Side-chain replacements in a nanobody against DNA topoisomerase IV

The target is a Flavobacteriaceae protein annotated as DNA topoisomerase IV, and the chain used here may represent a single domain. Its binding site is a stretch of β-sheet bordered by loops.

Target sequence: MKKIILLFCAFAMASCYEAKHDCTDFKTGKFVSEVTINGVKKSTTSIRTDALVIETYEGKTDTATIRWVNDCEYILQKLHPKNMAEKQAISIRILTTLEKKYTFEFGIVGSDARQKGTATQIN

Starting nanobody (VHH) sequence: EVQLVESGGGLVQPGRSLTLSCAASGFTVGNKVMGWYRQAPGKQRELVAAIDGGGIVDADSVKGRFTISRDNAKNSIYLQMNSLRPEDTALYYCAAIETEGDWRSYWGQGTQVTVSS

The predicted pose of the binder on its target:
């Protein structure tokens, strides 16, 4: 059984999106993300720099490397994985953007299984 | 008020070793996320190694040759560079990420490493 790596355990939801695909506005900054898993909304705060992402979830902080594979897609790899599932890289693809918000999908690299979420840039 | 000062660069022959140091002032390196980056002429800056409270990562191009470490008593981080190659020639930077309050990154001015015969 494979668990979704909690590097992105929650993402912000947004209801209105304009189809403007300038994803480079979101390469760095501070973000709040929301994902709904089994009816439970999960929220994560992250700081994204050019090479590292620092995520905070429920008071716990984790660090990952980030590599952009194109303007709208990036790969995360955890610095300190706690188990074999966390060693797997996560792909994130930005789907739509509107002002300071974007929607995305994510999943383990090489897997067809994808989940969706939203994020808001707060700085 | 925060400063990161790199030292230890120089001209060395292939196969030799160097140790880079990064002394911090104005904050405590303790549990900060810190890293070494390098920029070769005509190339983008790349992460070489990073350290946080529980682990390290290094770039594939330096795996097994470079080691990042931290000494809290000296408020410093280090990069031990072994088996140096000409392609390691670059300006090496120390960087730290502040996460309290408004986040920001701090960068040193860099120290040059040149690997040549």
């Amino acid at each position: 059984m494979k668990k979704i790596i909690l590097l992105f355990c929650a993402f912000a939801m947004a209801s209105c999106y304009e189809a403007k695909h300038d994803c480079t506005d979101f390469k760095t900054g501070k973000f709040v993300s929301e994902v709904t898993i089994n009816g439970v909304k999960k929220s994560t705060t992250s700081i994204r720099t050019d090479a590292l992402v620092i995520e905070t979830y429920e008071g716990k902080t984790d660090t990952a490397t980030i590599r952009w594979v194109n303007d709208c897609e990036y790969i995360l790899q955890k610095l300190h994985p706690k188990n074999m599932a966390e060693k797997q890289a996560i792909s994130i693809r930005i789907l739509t953007t509107l002002e300071k918000k974007y929607t995305f999908e994510f999943g383990i690299v090489g897997s067809d299984a994808r989940q969706k979420g939203t994020a808001t840039q707060i700085n | 008020e925060v400063q990161l000062v790199e030292s230890g660069g120089g001209l060395v022959q292939p196969g030799r070793s160097l140790t880079l140091s990064c002394a911090a002032s104005g904050f405590t390196v303790g549990n900060k996320v810190m890293g070494w980056y390098r920029q070769a002429p005509g190339k983008q800056r790349e992460l070489v190694a990073a350290i946080d409270g529980g682990g390290i990562v290094d770039a594939d191009s330096v795996k097994g040759r470079f080691t990042i470490s931290r000494d809290n008593a000296k408020n410093s981080i280090y990069l031990q560079m072994n088996s140096l190659r000409p392609e390691d020639t670059a300006l090496y930077y120390c960087a730290a990420i502040e996460t309290e309050g408004d986040w920001r990154s701090y960068w040193g001015q860099g120290t040059q490493v040149t690997v040549s015969s």

Residues are numbered sequentially along each chain, without an antibody scheme. The target's strands present the hydrophobic side chains I47, L52 and I54 among the threonines T49, T63 and T65, with G29 and K30 nearby. One target loop contributes D50 and A51, and another L79 and H80.

In the starting nanobody, CDR1 and CDR3 lie against the sheet, CDR2 reaches from the sheet to target L79 and H80, and the framework meets the other loop. All structures and binding outcomes described here come from computational prediction rather than measurement. Each mutant is made from the best design so far, the incumbent, and compared with it. Replacements always refer to the nanobody.

The first mutant carries V57N in CDR2, and predicted affinity increases. Valine lies against target T65 and L79, whereas asparagine keeps only L79. Nanobody A50 now also reaches L79, and nanobody D52 gains a hydrogen bond to target H80, although CDR3 residue T99 loses target I54. The polar side chain may help indirectly, by letting CDR2 settle against the target loop. This mutant becomes the incumbent.

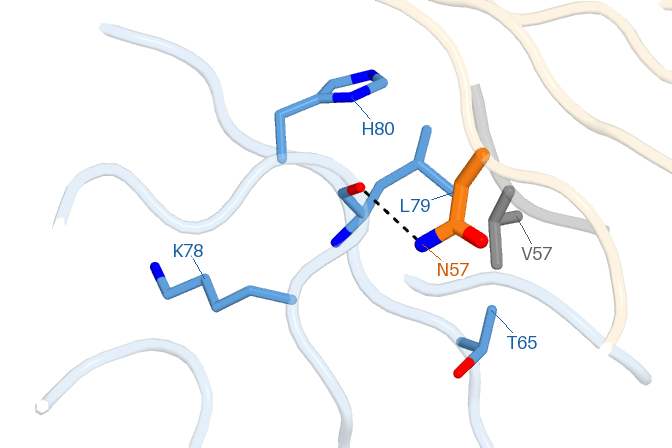
V57N beside target T65, K78, L79 and H80, with the old side chain gray, the new one orange and target residues blue. In every panel, a dashed line is a polar contact in that particular model; some don't hold up in repeat predictions, and the text doesn't count them.

Combining N57D in CDR2 with G101F in CDR3 is computed to be strongly unfavorable. In the incumbent, N57 rests on target L79 and nanobody G101 only grazes target K30, but the mutant cannot be placed reliably. A carboxylate beside leucine could be costly, as could a bulky ring in place of a flexible glycine, and the two effects cannot be separated.

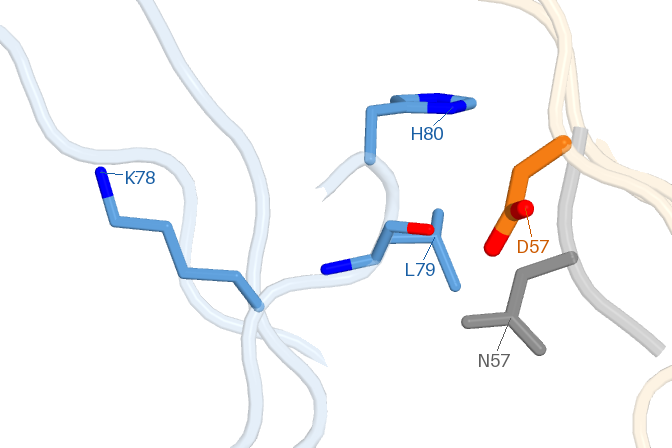
N57D with target K78, L79 and H80.

With G55K in CDR2, predicted affinity decreases sharply. The glycine hydrogen-bonds through its backbone to target H80, and with lysine no dependable binding mode emerges. Glycine fits tight spaces and adopts backbone angles that other residues find difficult, so this position may have little tolerance for a side chain.

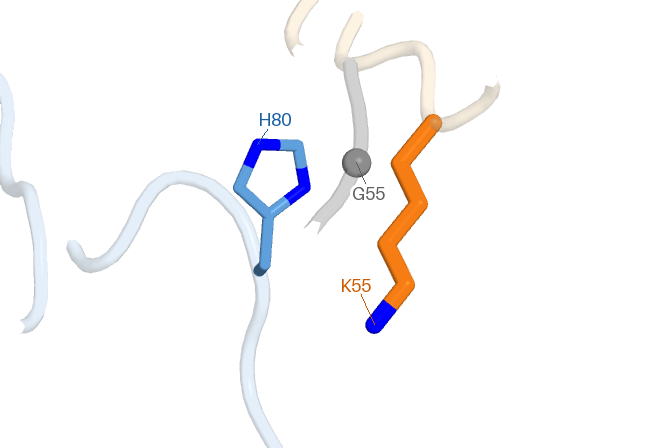
G55K beside target H80.

A mutant pairing V33I in CDR1 with G55A in CDR2 comes out far behind in the prediction. Each replacement adds only one carbon, one at the contact with target I54 and the other beside target H80, yet the complex is no longer well defined. This fits a need for glycine at nanobody position 55, though crowding by isoleucine may contribute.

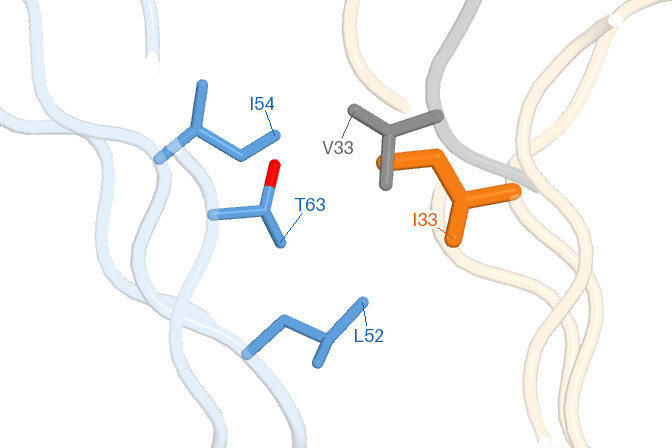
V33I among target L52, I54 and T63.

The CDR2 replacement I56Q is computed to be favorable. Isoleucine forms a backbone hydrogen bond to target H80, while glutamine has no persistent contact with the target. Nanobody D52 gains packing against target T63 and gives up its hydrogen bond to H80. These contacts do not readily explain the gain, although a polar residue may better suit an exposed position. Q56 joins N57 in the incumbent.

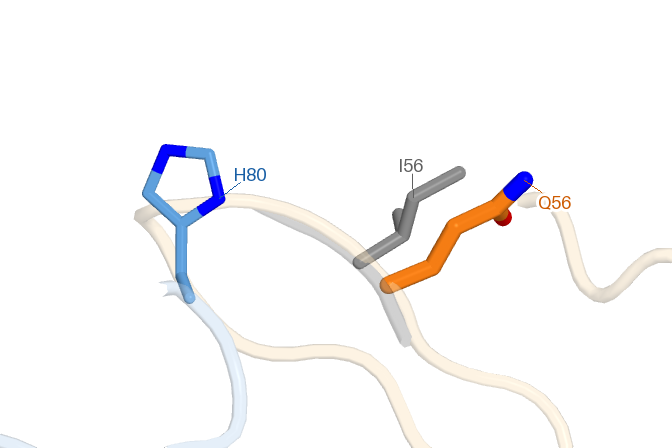
I56Q near target H80.

When A50I in CDR2 accompanies I97W in CDR3, predicted affinity falls steeply. The alanine touches target L52 and L79, and the original isoleucine covers target T49, L52 and I54. The mutant has no trustworthy docking arrangement. Both replacements are hydrophobic but larger, suggesting that one or both overfill the space above the sheet.

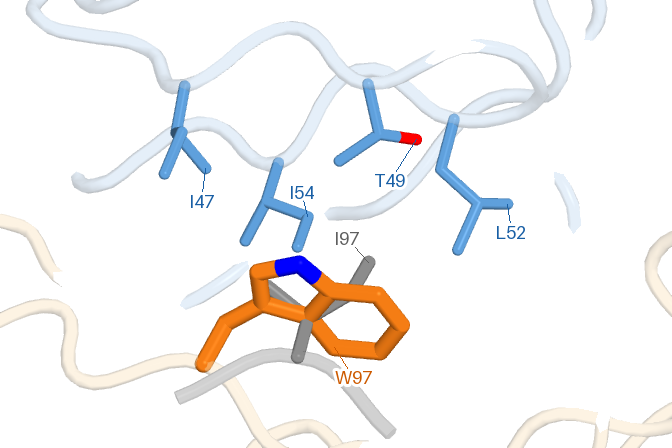
I97W with target I47, T49, L52 and I54.

W103E, in CDR3, puts the nanobody far behind in the prediction. Tryptophan spreads across target G29, K30, I47 and T49, while glutamate leaves the binding orientation uncertain. A strand glycine offers room for a flat ring, and any attraction between glutamate and the target lysine appears unable to replace that packing.

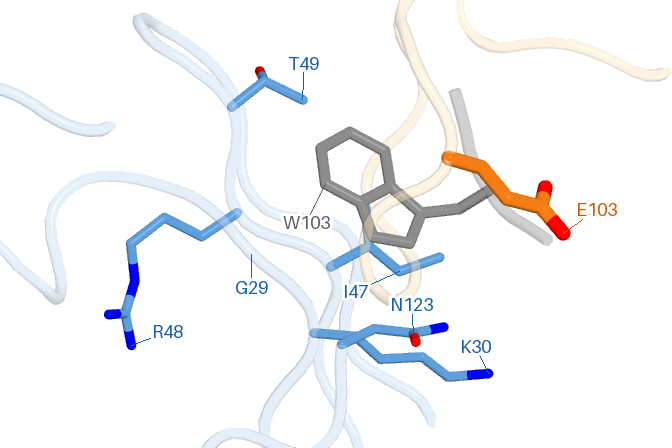
W103E overlaid on the incumbent's pose, with target G29, K30, I47 and T49.

The CDR2 pair D52G and G55R decreases predicted affinity. Aspartate hydrogen-bonds to target T63 and lies against T63 and L79, while the original glycine now only brushes target H80. The mutant docks differently: G52 makes a backbone hydrogen bond with target R114, and the new arginine forms a salt bridge with target E105 and a hydrogen bond to the backbone of target D112. These attractive-looking contacts belong to another binding mode, so they cannot be read as additions to the original interface.

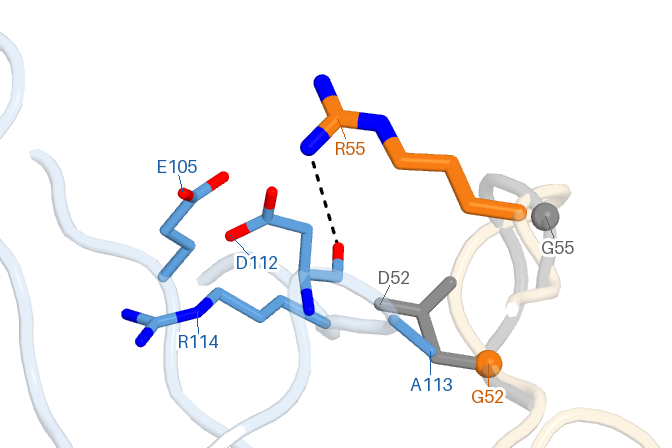
D52G and G55R with target E105, D112, A113 and R114, the incumbent overlaid on the mutant's pose.

I97L in CDR3 is computed to be unfavorable. Leucine retains the contacts with target T49 and I54 but loses target L52. Because the two side chains are isomers, the likely cause is shape, with isoleucine's branch near the backbone fitting this patch more closely.

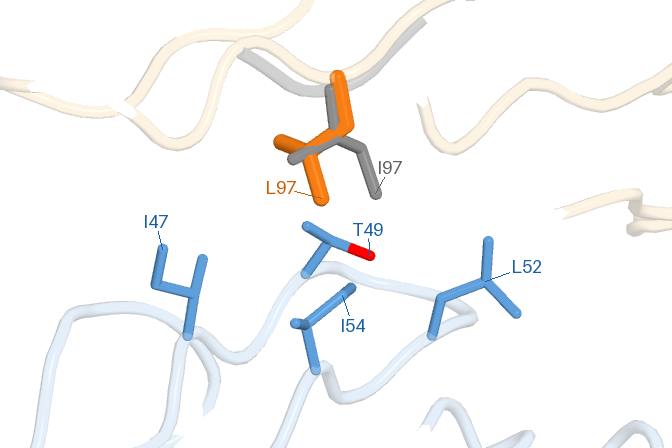
I97L against target I47, T49, L52 and I54.

Together, A50I and G54Y in CDR2 produce a large decrease in predicted affinity. Isoleucine touches target L52 and L79, as alanine does. Tyrosine trades glycine's backbone hydrogen bond to target H80 for packing along target K60, T61, D62, H80 and K82. Nanobody D52 gains hydrogen bonds, but nanobody L47 and I97 both lose target L52. New contacts at the rim may come at the expense of the hydrophobic center, though neither replacement can be blamed alone.

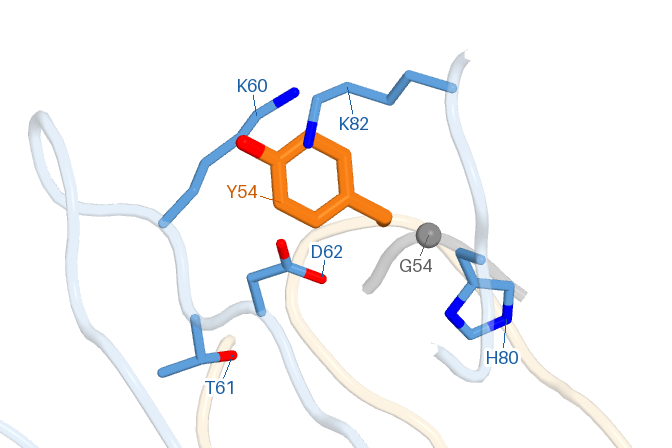
G54Y beside target K60, T61, D62, H80 and K82.

The CDR3 mutant W103S comes out far behind in the prediction. Of the surface that tryptophan covers, serine reaches only target K30, and framework L47 moves from target A51 and L52 to target T65. Since a small neutral residue fares poorly here just as a charged one does, loss of the broad ring is the likely common cause.

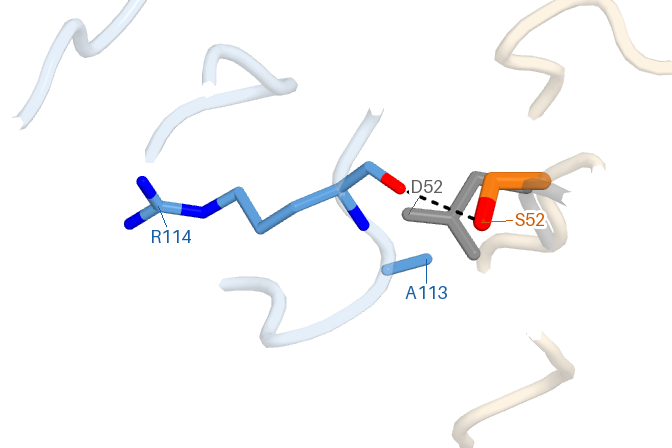
W103S with target G29, K30, I47 and T49.

Introducing D52L in CDR2 and I97V in CDR3 is computed to be highly unfavorable. No reliable complex results. Leucine cannot make aspartate's side-chain hydrogen bond to target T63, and valine offers less surface than isoleucine to target T49, L52 and I54. Either loss could matter.

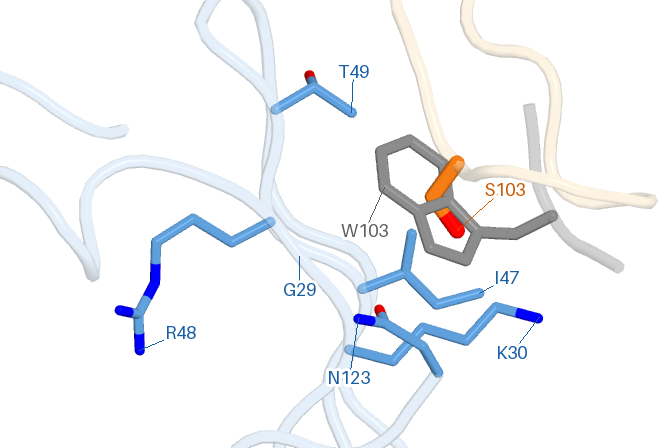
D52L overlaid on the incumbent's pose, with target L52, T63, A64 and L79.

With D52S alone, predicted affinity decreases. The nanobody adopts another orientation, in which serine touches target A113 and R114 and hydrogen-bonds to the R114 backbone. The original aspartate lies near the like charge of target D62, but removing that repulsion brings no net benefit. Its hold on target T63 may help to fix the orientation.

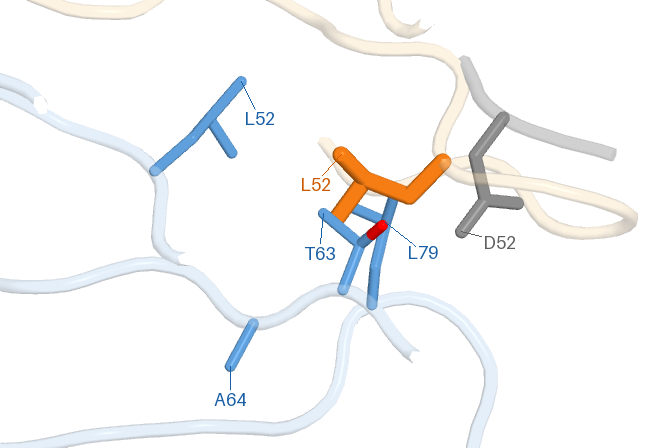
D52S with target A113 and R114, the incumbent overlaid on the mutant's pose.

A mutant bearing N57M in CDR2 and T99F in CDR3 comes out behind in the prediction. Methionine keeps target L79 and adds T65, while phenylalanine meets target T45 and T56 in place of threonine's partner, I47. The nanobody shifts, and its D102 gains a salt bridge to target K30. However, nanobody A50 loses target L79, and nanobody I97 loses target T49 and L52. The lost central packing plausibly outweighs the additions.

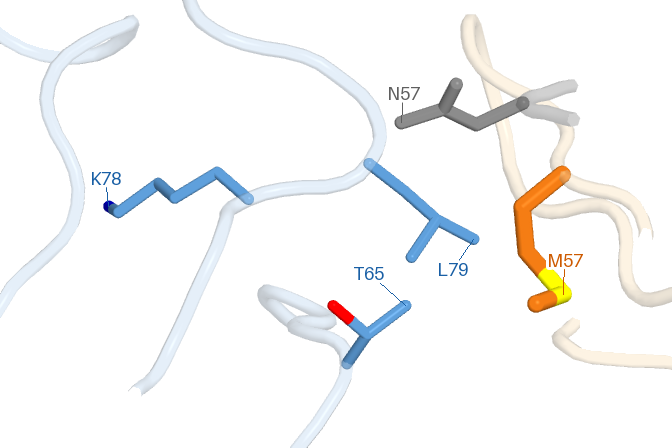
N57M near target T65, K78 and L79.

With G54S and N57K, both in CDR2, predicted affinity increases. Serine rests against target H80, in place of glycine's backbone hydrogen bond, and lysine preserves the contact with target L79, presumably through its hydrocarbon stem. Nanobody D52 and the backbone of G55 both gain hydrogen bonds to H80, while nanobody W103 loses target T49. A closer fit around the histidine may explain the gain, but the credit belongs to the pair. Both pass into the incumbent alongside Q56.

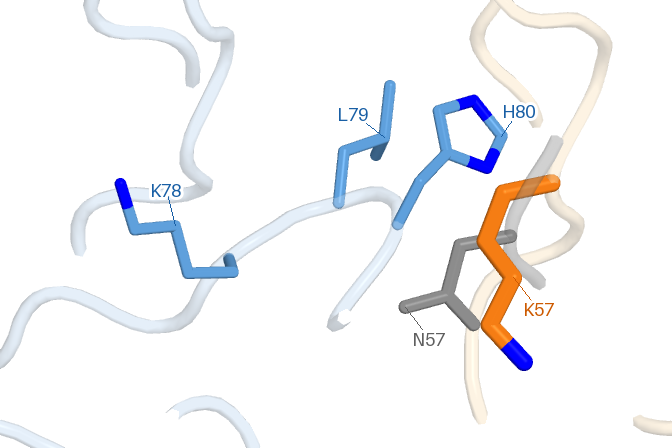
N57K beside target K78, L79 and H80.

D52E in CDR2 is computed to be strongly unfavorable. Aspartate hydrogen-bonds to target T63 and H80, whereas glutamate bonds to target T61 and T63 and approaches the negative charge of target D62. Nanobody S54 loses H80, and nanobody I97 loses target L52. The side chain's charge is unchanged, so its extra length probably disturbs the fit.

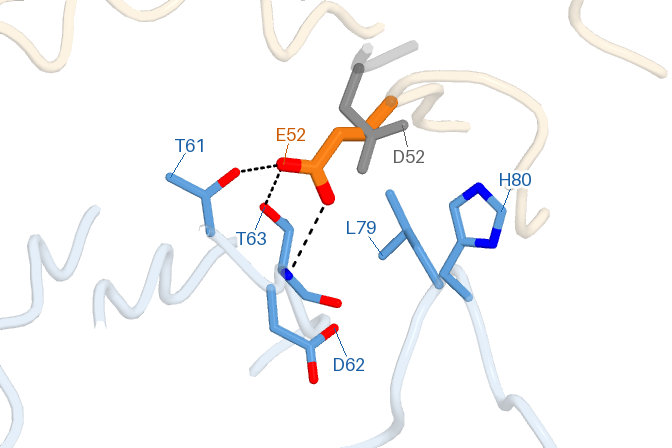
D52E among target T61, D62, T63, L79 and H80.

The adjacent CDR2 replacements G55L and Q56L greatly decrease predicted affinity. Glycine's backbone bonds to target H80, which glutamine scarcely reaches, and the double mutant finds no convincing placement. The result agrees with the other losses of nanobody G55, although restoring a hydrophobic residue next to it may also carry a cost.

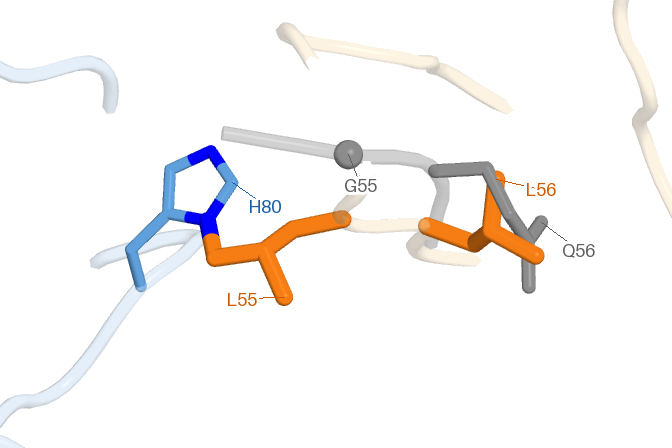
G55L and Q56L near target H80.

T99F in CDR3, on its own, comes out far behind in the prediction. Threonine sits against target I47, while phenylalanine leaves the complex poorly defined. Taken with the shift seen when it accompanies N57M, this suggests that the ring is too large for the original arrangement.

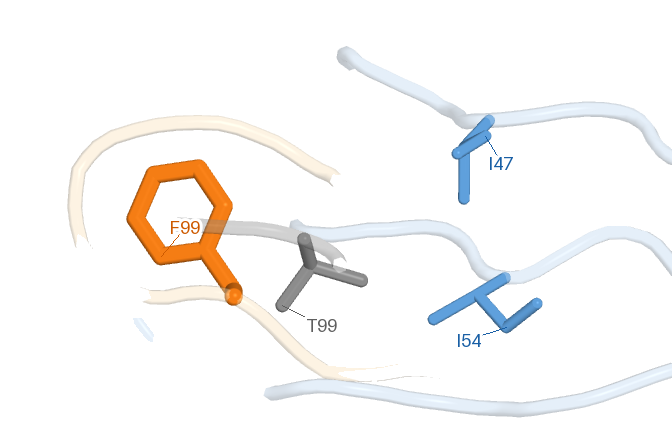
T99F with target I47 and I54.

The best design overall carries G54S, I56Q and V57K relative to the start, with lysine reached by way of asparagine. It comes out far ahead of the starting nanobody in the prediction, and its interface is modelled with confidence.

Final nanobody sequence: EVQLVESGGGLVQPGRSLTLSCAASGFTVGNKVMGWYRQAPGKQRELVAAIDGSGQKDADSVKGRFTISRDNAKNSIYLQMNSLRPEDTALYYCAAIETEGDWRSYWGQGTQVTVSS

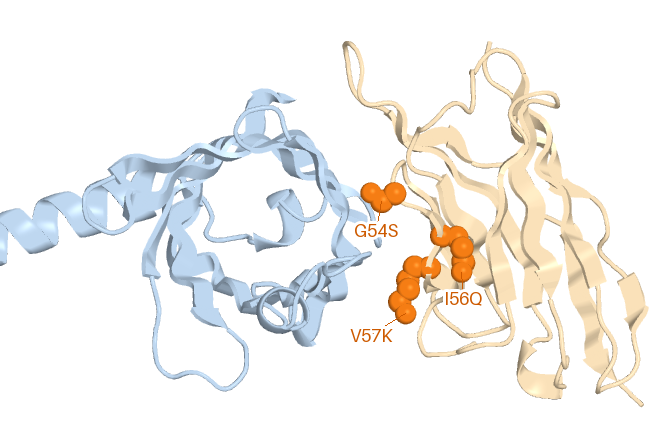
The final complex, with the target pale blue, the nanobody pale orange and the side chains that differ from the start as orange spheres.

Against this target, the predictions favor closely fitted hydrophobic packing on the sheet. Nanobody I97 covers target T49, L52 and I54, supported by nanobody V33 and A50, while framework Y37 and L47 meet target A51. CDR3 does best with a compact threonine at position 99 and a broad tryptophan at 103, the latter over target G29, K30 and I47. In the final model, nanobody W103 and D102 also engage target N123.

In CDR2, the predictions favor a precise polar fit to target T63 and H80, with aspartate at nanobody position 52 and glycine at 55. They also prefer glutamine to isoleucine at 56, and favor serine at 54 together with lysine at 57, which lies against target L79. They argue against adding bulk over the sheet, removing the tryptophan ring, replacing G55 or D52, and gaining peripheral contacts at the cost of packing on target L52.